Target, a YbaK/aminoacyl-tRNA synthetase-associated domain-containing protein from Bacillota: MNEFEQKLKAFMREKGIVGQHLIFSECCHSVEEAAQAAGTSPENIVKNICLVGDGRFIVAVLKGEDRVDRSAVKNILHLKKVRIASPDEILEYSGYPCGGVPSFGFEATFLVDSRVMEKDIVYSGGGSENSLMIISPEEIIKANGGLVADIRK
Starting binder, a nanobody, numbered sequentially like the target: DVQLVESGGGLVHPGGSLRLSCAASGRSFSLYDMGWFRQAPGKDREFVAAINRRGTSTYYADSVQGRFTISRDNDKNSVYLQMNSLKPEDTAVYYCAAGVYGSFTFLEDEVAYWGRGTQVTVSS

Backbone model:
Amino acid sequence: MNEFEQKLKAFMREKGIVGQHLIFSECCHSVEEAAQAAGTSPENIVKNICLVGDGRFIVAVLKGEDRVDRSAVKNILHLKKVRIASPDEILEYSGYPCGGVPSFGFEATFLVDSRVMEKDIVYSGGGSENSLMIISPEEIIKANGGLVADIRK
Amino acid sequence: DVQLVESGGGLVHPGGSLRLSCAASGRSFSLYDMGWFRQAPGKDREFVAAINRRGTSTYYADSVQGRFTISRDNDKNSVYLQMNSLKPEDTAVYYCAAGVYGSFTFLEDEVAYWGRGTQVTVSS
Repeated sequence: MNEFEQKLKAFMREKGIVGQHLIFSECCHSVEEAAQAAGTSPENIVKNICLVGDGRFIVAVLKGEDRVDRSAVKNILHLKKVRIASPDEILEYSGYPCGGVPSFGFEATFLVDSRVMEKDIVYSGGGSENSLMIISPEEIIKANGGLVADIRK
Repeated sequence: DVQLVESGGGLVHPGGSLRLSCAASGRSFSLYDMGWFRQAPGKDREFVAAINRRGTSTYYADSVQGRFTISRDNDKNSVYLQMNSLKPEDTAVYYCAAGVYGSFTFLEDEVAYWGRGTQVTVSS
């Protein structure tokens, strides 16, 4: 377990967040590959899209099959502009490398798409490119304080 | 920030080949997943191919699988698209794209930077 995965586990222990780490020997390169490696349906995979707008760091939590609606994010948060965060910004603001960003464990404005809340269990980022976090959407909200909204196209 | 400039487009006969290049400038090229999209006249821009930032995994649209090969050279800050067995339906403007979300999807809405595009025309 590398330092990022350990950091996420430590946050969960400190805050009483219930979830299970899955660690893989190889990186997962698609929703389909992640689902296959984890032994679950692709519809259970969640992605964490990092955005920057008006000096704010924003994370949009969506089902992997859905597309982020950046205009919806902009309108919900009353931003002038919103863009995809760069890898340097992701590491700096989240403390996790891009490709491994979890749905919680750092300061950000979190938006959670309403379709995510329909699932009993989801598979989100686990802190590294080789890990996932098995967790309920309710635990995600407990951990990140996110606003549930329609942020998908 | 990354700036992307495509080259290598042109006119080719059906069955011919072209190699597109995309030169990237700016910071941290090796941290981006790279891809190619294309847009034919009157159609939506569509995904063509992608390669992760390490160059270890590639993905292709079904329509180009087996004919196109994406590659990258992080030392030269470049990404390439080798296009073989070209068909008239491959005619489009081809755009280089840089993204930060490679392990799950490489979707148009998740592209951080776009190139200006290069025209490819496959015609008799």

No lab measurement stands behind what follows: structures and effects alike are computed, each effect being called from the score a structure prediction model gives the interface.

## Candidate 1: Y59R

Q: The first template is the starting nanobody, which the model cannot place on the target with confidence, so no contact can be assigned to Y59 in CDR2. The mutation swaps its large aromatic ring for a long, positively charged side chain. Does the Y59R variant still hold onto the target as well as before?

A: No, it is predicted to hold on less well. R59 has no reliable placement either, so the contacts cannot say why. The template stays as it was, with Y59.

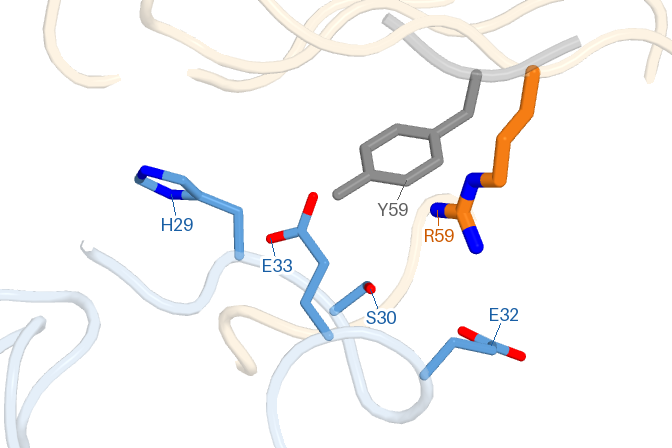
Close-up of Y59R, with the old side chain gray, the new one orange and target residues H29, S30, E32 and E33 blue. Throughout, dashed lines are the polar contacts of just the one model drawn; only those that persist from model to model count as bonds in the text.

## Candidate 2: S28N, L107N, E110S

Q: Three mutations arrive together: S28N in CDR1, and L107N and E110S in CDR3. They enlarge a small polar residue, make a greasy one polar and remove a negative charge. The template still lacks a trustworthy pose, so the old contacts are unknown. Explain what the trio does to the binding of the binder.

A: It impairs binding, by the model's estimate. The new pose is no more dependable than the old one, and nothing here separates the three, so none can be singled out for blame. The template is unchanged.

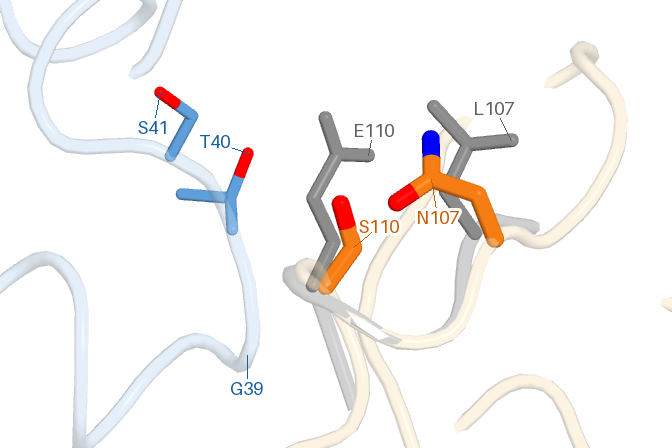
Close-up of E110S and L107N, the old binder laid onto the new pose, with target residues G39, T40 and S41.

## Candidate 3: D109E

Q: D109 sits in CDR3, again without a contact that can be trusted. Glutamate keeps the negative charge of aspartate and makes the side chain slightly longer. Does D109E compromise recognition of the target?

A: No, predicted recognition improves, and by a large margin. The complex now has a confident pose, in which E109 forms salt bridges with the target's R67 and K153 and packs against both, while its backbone hydrogen-bonds to R70. An acid suits this basic corner, and the extra length probably helps it reach. D109E becomes part of the template.

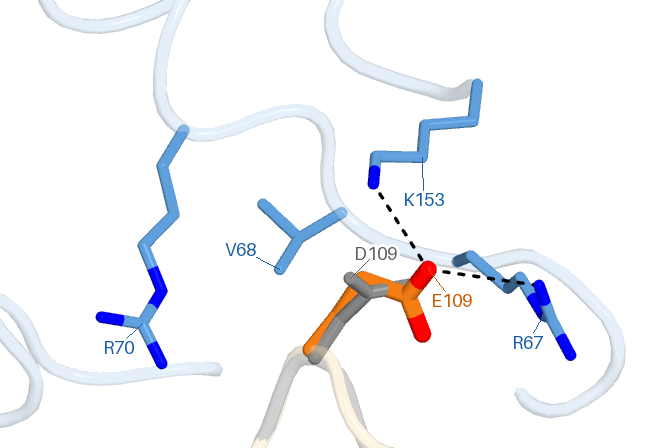
Close-up of D109E, with target residues R67, V68, R70 and K153.

## Candidate 4: R53L

Q: In the new template, R53 in CDR2 makes a salt bridge with the target's E129. Leucine is greasy and uncharged. Does R53L strengthen the binding of the binder to the target?

A: No, predicted binding gets much weaker, and the confident pose is lost. Leucine cannot pair with an acid, so the missing salt bridge is a likely part of the reason. The template keeps R53.

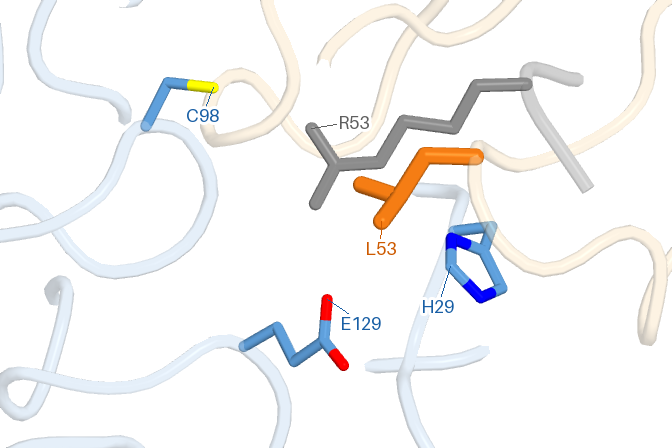
Close-up of R53L, with target residues H29, C98 and E129.

## Candidate 5: Y32H, Y59H, F104Y

Q: Three aromatic residues change at once. In the template, Y32 (CDR1) packs against the target's P87, and Y59 (CDR2) makes slight contact with S30 and E33. F104 (CDR3) lies against S30, E32 and E33, and its backbone hydrogen-bonds to E32. Classify the effect of Y32H, Y59H and F104Y together on interface affinity: enhancing, neutral, or detrimental?

A: Detrimental, and strongly so, in the prediction. None of the three new residues has a dependable position on the target. The set may disturb aromatic packing, but the share of each mutation cannot be told. All three are dropped.

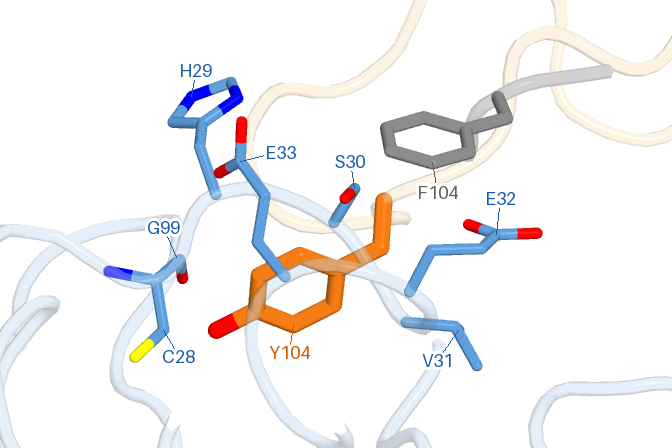
Close-up of F104Y, the variant laid onto the template's pose, with target residues C28, H29, S30, V31, E32, E33 and G99.

## Candidate 6: S28N

Q: S28N, seen earlier within a trio, now comes alone. In the template, S28 of CDR1 only grazes the target's D88. Does the S28N variant still hold onto the target as well as before?

A: Yes, and even better, the model predicts. N28 makes a hydrogen bond to D88, where serine managed only a light touch. Asparagine's longer polar side chain is probably better able to reach this acid. The template now carries S28N.

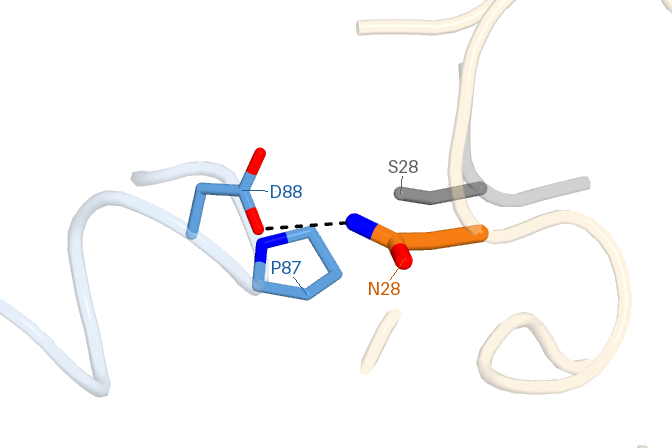
Close-up of S28N, with target residues P87 and D88.

## Candidate 7: F104R

Q: In the current template, F104 of CDR3 packs against the target's S30 and E33. Arginine replaces its aromatic ring with a long, positive side chain. Explain what F104R does to the binding of the binder.

A: It enhances binding, according to the prediction. R104 packs against the target's E32, and its backbone hydrogen-bonds to the same residue. A positive charge plausibly suits the neighborhood of E32 and E33, although no salt bridge is seen. F104R joins the template.

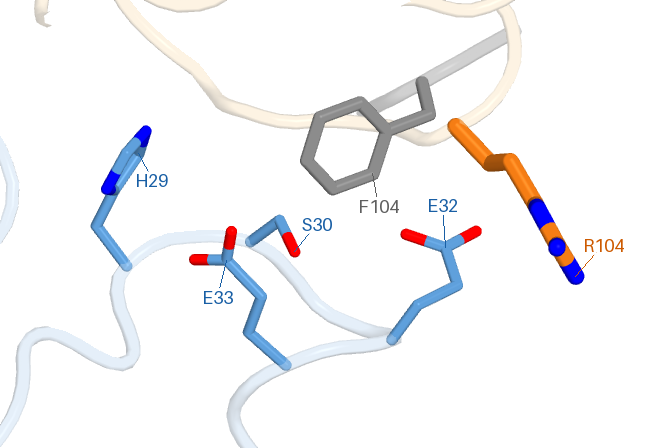
Close-up of F104R, with target residues H29, S30, E32 and E33.

## Candidate 8: N28G

Q: N28 in CDR1 hydrogen-bonds to the target's D88. Glycine has no side chain to offer. Does N28G compromise recognition of the target?

A: Yes, recognition is predicted to be compromised. G28 keeps no lasting contact with the target. Elsewhere, the binder's E110 gains packing against the target's K47, but this does not make up the difference. Losing the polar side chain is the likely cause. N28 stays in the template.

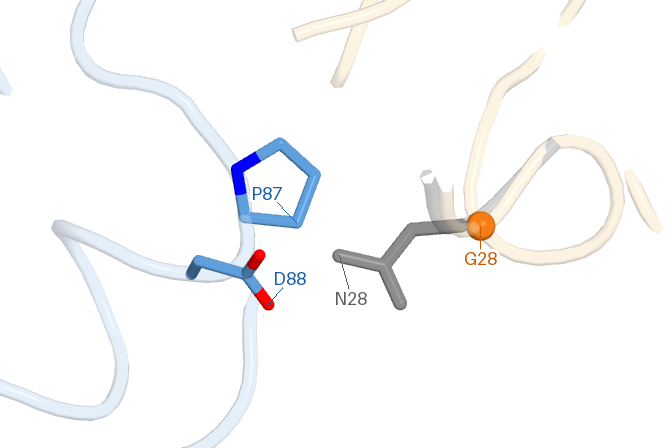
Close-up of N28G, with target residues P87 and D88.

## Candidate 9: R53K

Q: R53 in CDR2 still forms its salt bridge with the target's E129. Lysine is also long and positively charged. Does R53K strengthen the binding of the binder to the target?

A: No, predicted binding gets much weaker, and the model no longer finds a reliable pose. Since lysine keeps the charge, charge alone does not explain the drop, and without a pose the contacts offer no answer. The template keeps R53.

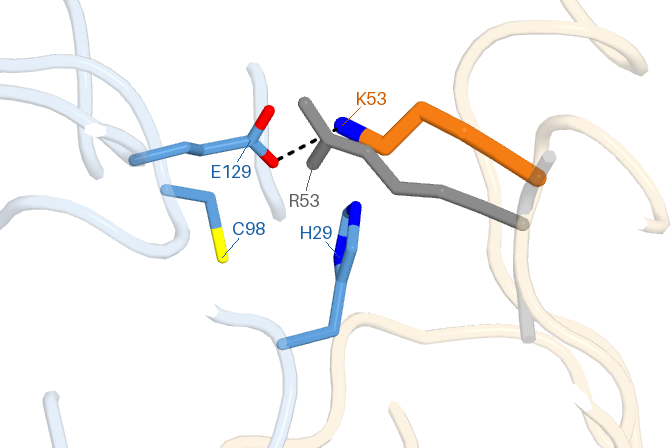
Close-up of R53K, with target residues H29, C98 and E129.

## Candidate 10: R27E, D33T, R53I

Q: In the template, R27 (CDR1) has a salt bridge with the target's D88, D33 (CDR1) lightly touches H29, and R53 (CDR2) has a salt bridge with E129. The mutations reverse the first charge and remove the other two. Classify the effect of R27E, D33T and R53I together on interface affinity: enhancing, neutral, or detrimental?

A: Detrimental, by a wide margin, in the model's view. No confident placement survives. Losing charge pairs with two target acids is a reasonable suspect, but the three effects cannot be separated. The template does not change.

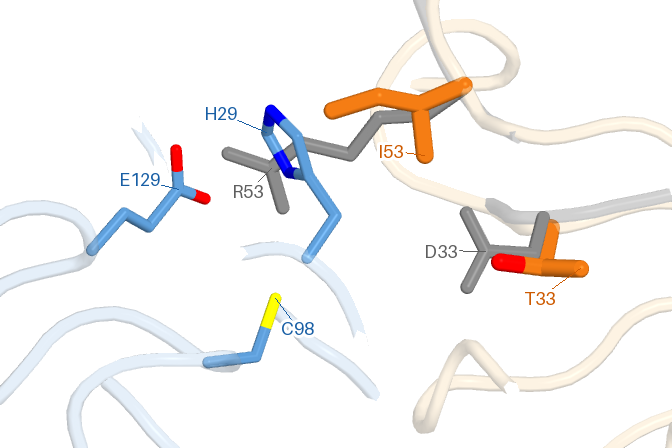
Close-up of R53I and D33T, with target residues H29, C98 and E129.

## Candidate 11: N28T

Q: N28 in CDR1 holds its hydrogen bond to the target's D88. Threonine is still polar, but shorter. Does the N28T variant still hold onto the target as well as before?

A: No, it is expected to hold on less well. T28 only brushes D88. Other contacts appear: the binder's R53 hydrogen-bonds to the target's H29, and Y101 packs against N48 and hydrogen-bonds to its backbone. They do not rescue the prediction. Threonine is probably too short to replace asparagine here, so N28 remains.

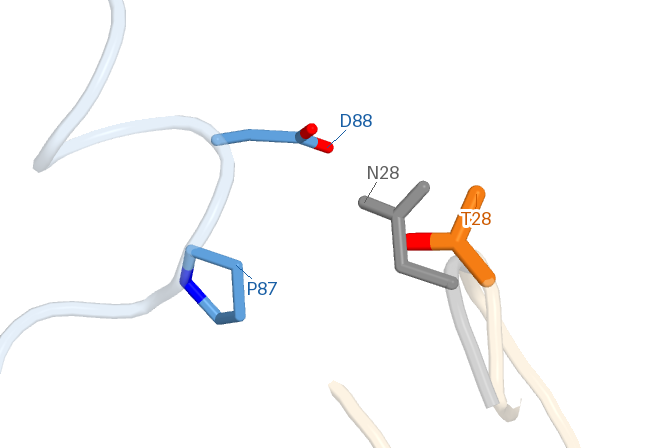
Close-up of N28T, with target residues P87 and D88.

## Candidate 12: D33A

Q: D33 in CDR1 makes only slight contact with the target's H29. Alanine removes its negative charge and leaves a small, nonpolar side chain. Explain what D33A does to the binding of the binder.

A: It impairs binding severely, the model predicts. A33 has no stable contact with the target, while the binder's V100 newly packs against C98. An acid probably suits the spot beside H29, yet so slight a contact does not account for so large a drop. The template keeps D33.

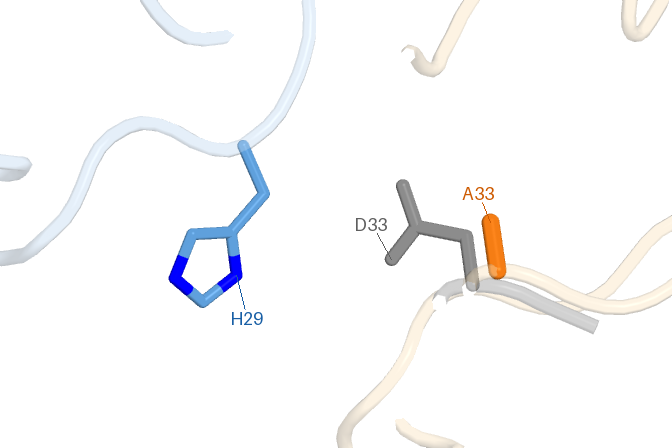
Close-up of D33A, with target residue H29.

## Candidate 13: L107R

Q: L107 in CDR3 packs against the target's R67. The mutation puts a second arginine there. Does L107R compromise recognition of the target?

A: Yes, recognition is strongly compromised in the prediction, and the confident pose disappears. Two positive charges repel, so an arginine facing R67 is a likely source of trouble. L107 is retained.

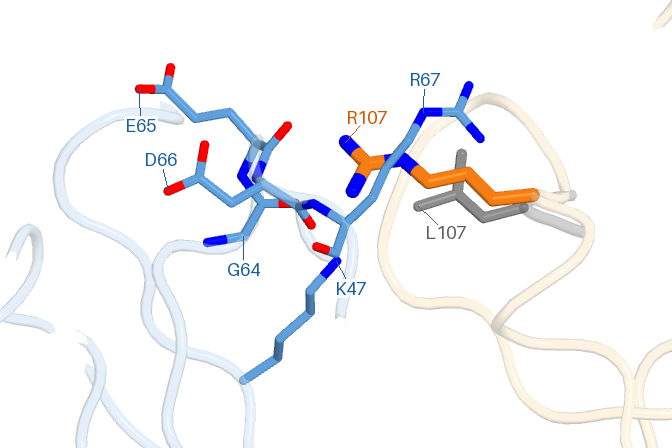
Close-up of L107R, the variant laid onto the template's pose, with target residues K47, G64, E65, D66 and R67.

## Candidate 14: R54Y, G99S, V111I

Q: Three mutations come together again. In the template, R54 (CDR2) packs against the target's C27, G99 (CDR3) has no lasting contact, and V111 (CDR3) lightly touches R70 and I84. Does the combination of R54Y, G99S and V111I strengthen the binding of the binder to the target?

A: Yes, it is predicted to strengthen binding. Y54 still packs against C27 and adds a hydrogen bond to E129, S99 remains without steady contact, and I111 touches the same two residues as lightly as valine did. The binder's D1 also gains a hydrogen bond to the target's S86, though it sits near the like-charged D88. Tyrosine's mix of ring and hydroxyl may help, but the gain belongs to the set. All three enter the template.

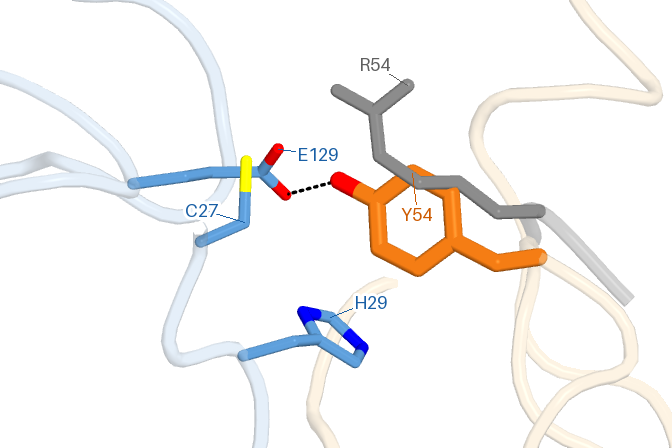
Close-up of R54Y, with target residues C27, H29 and E129.

## Candidate 15: R53K

Q: R53K returns on the updated template. R53 now packs against the target's H29 and hydrogen-bonds to it, besides its salt bridge with E129. Classify the effect of R53K on interface affinity: enhancing, neutral, or detrimental?

A: Neutral, or nearly so, as computed. K53 keeps the packing and the salt bridge but loses the hydrogen bond. The shared positive charge probably explains why so much survives. The same swap looked very harmful on the earlier template, so its effect seems to depend on the surrounding sequence. The template keeps R53.

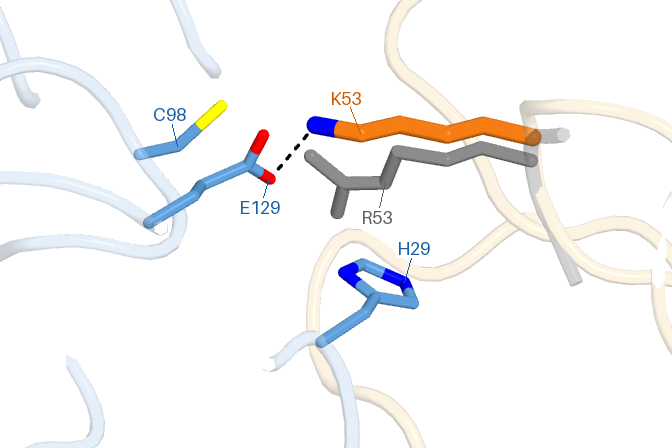
Close-up of R53K on the updated template, with target residues H29, C98 and E129.

## Candidate 16: I111L

Q: I111 in CDR3 lightly touches the target's R70 and I84. Leucine is equally greasy and the same size, but branches differently. Does the I111L variant still hold onto the target as well as before?

A: No, it is predicted to hold on far less well. L111 touches only I84. Farther away, the binder's D1 loses its hydrogen bond to S86 and moves out of D88's neighborhood, and L31 no longer packs against C98. Side-chain shape may matter here, but these contacts do not fully explain the size of the drop. I111 stays.

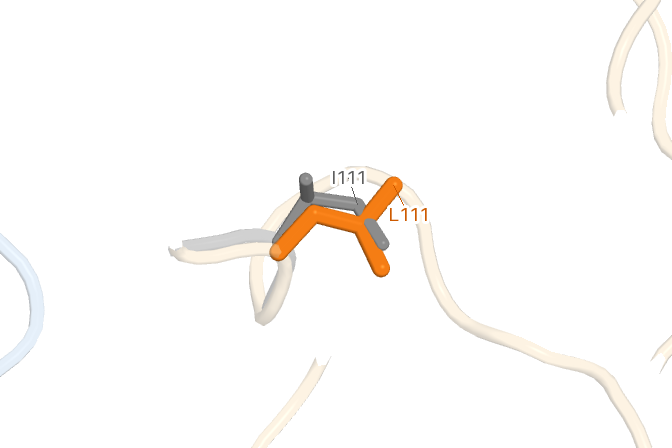
Close-up of I111L, with no target residue close enough to be drawn.

## Candidate 17: I111N

Q: The same I111, with its light contacts to the target's R70 and I84, now becomes asparagine, which is polar. Explain what I111N does to the binding of the binder.

A: It impairs binding, and the predicted loss is large. N111 packs against I84, and the binder's Y54 gains packing against H29. Meanwhile D1 loses its hydrogen bond to S86, D33 its hydrogen bond to H29, and L107 its packing against R67. A polar amide is probably a poor partner for greasy I84. The template keeps I111.

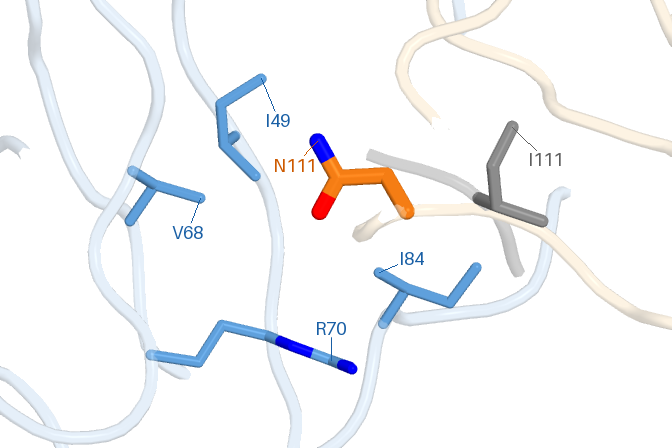
Close-up of I111N, with target residues I49, V68, R70 and I84.

## The best design

The overall best is the template set by candidate 14, carrying S28N, R54Y, G99S, F104R, D109E and V111I. It is predicted to be far better than the starting nanobody.

Best design: DVQLVESGGGLVHPGGSLRLSCAASGRNFSLYDMGWFRQAPGKDREFVAAINRYGTSTYYADSVQGRFTISRDNDKNSVYLQMNSLKPEDTAVYYCAASVYGSRTFLEEEIAYWGRGTQVTVSS

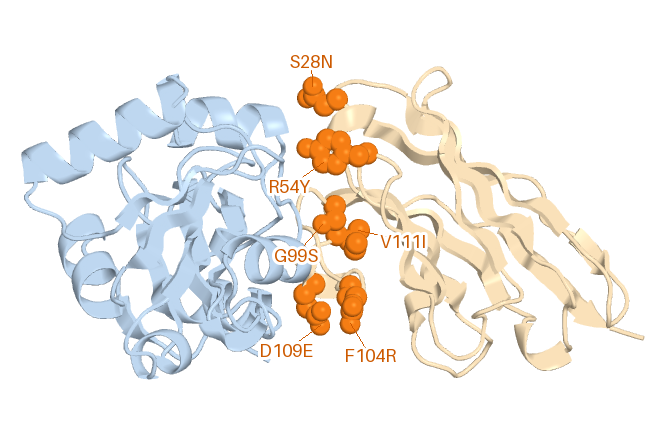
The whole final complex, target pale blue and binder pale orange, with the side chains that differ from the start as orange spheres.

## What this target wants from a binder

Q: Which binder positions carry the interface, what should each offer, and what is best avoided?

A: The predictions favor matching charge to each side of the site. Toward the target's basic R67 and K153, they favor glutamate at 109. E110 adds a salt bridge with K47, though its replacement was tried only within a trio. Next to them, position 107 favors greasy leucine over another positive charge.

Toward the target's acids, position 53 favors arginine, which reaches E129 and H29. Lysine is tolerated only in the later template, and leucine fares badly. Position 28 favors asparagine, which hydrogen-bonds to D88; serine, threonine and glycine all do less well. Arginine at 104 is preferred over phenylalanine beside E32. R27 pairs with D88, but has no test of its own.

An acid at 33 appears important near H29, for reasons the contacts only partly show. Position 111 favors isoleucine over leucine or asparagine, while its advantage over valine is unproven. Tyrosine at 54 looks promising beside C27 and E129, but it arrived with two other mutations. Y32, L31 and V100 supply packing around P87 and C98.

What the predictions advise against is a positive charge facing R67, the loss of the acid at 33, and short side chains where D88 must be reached.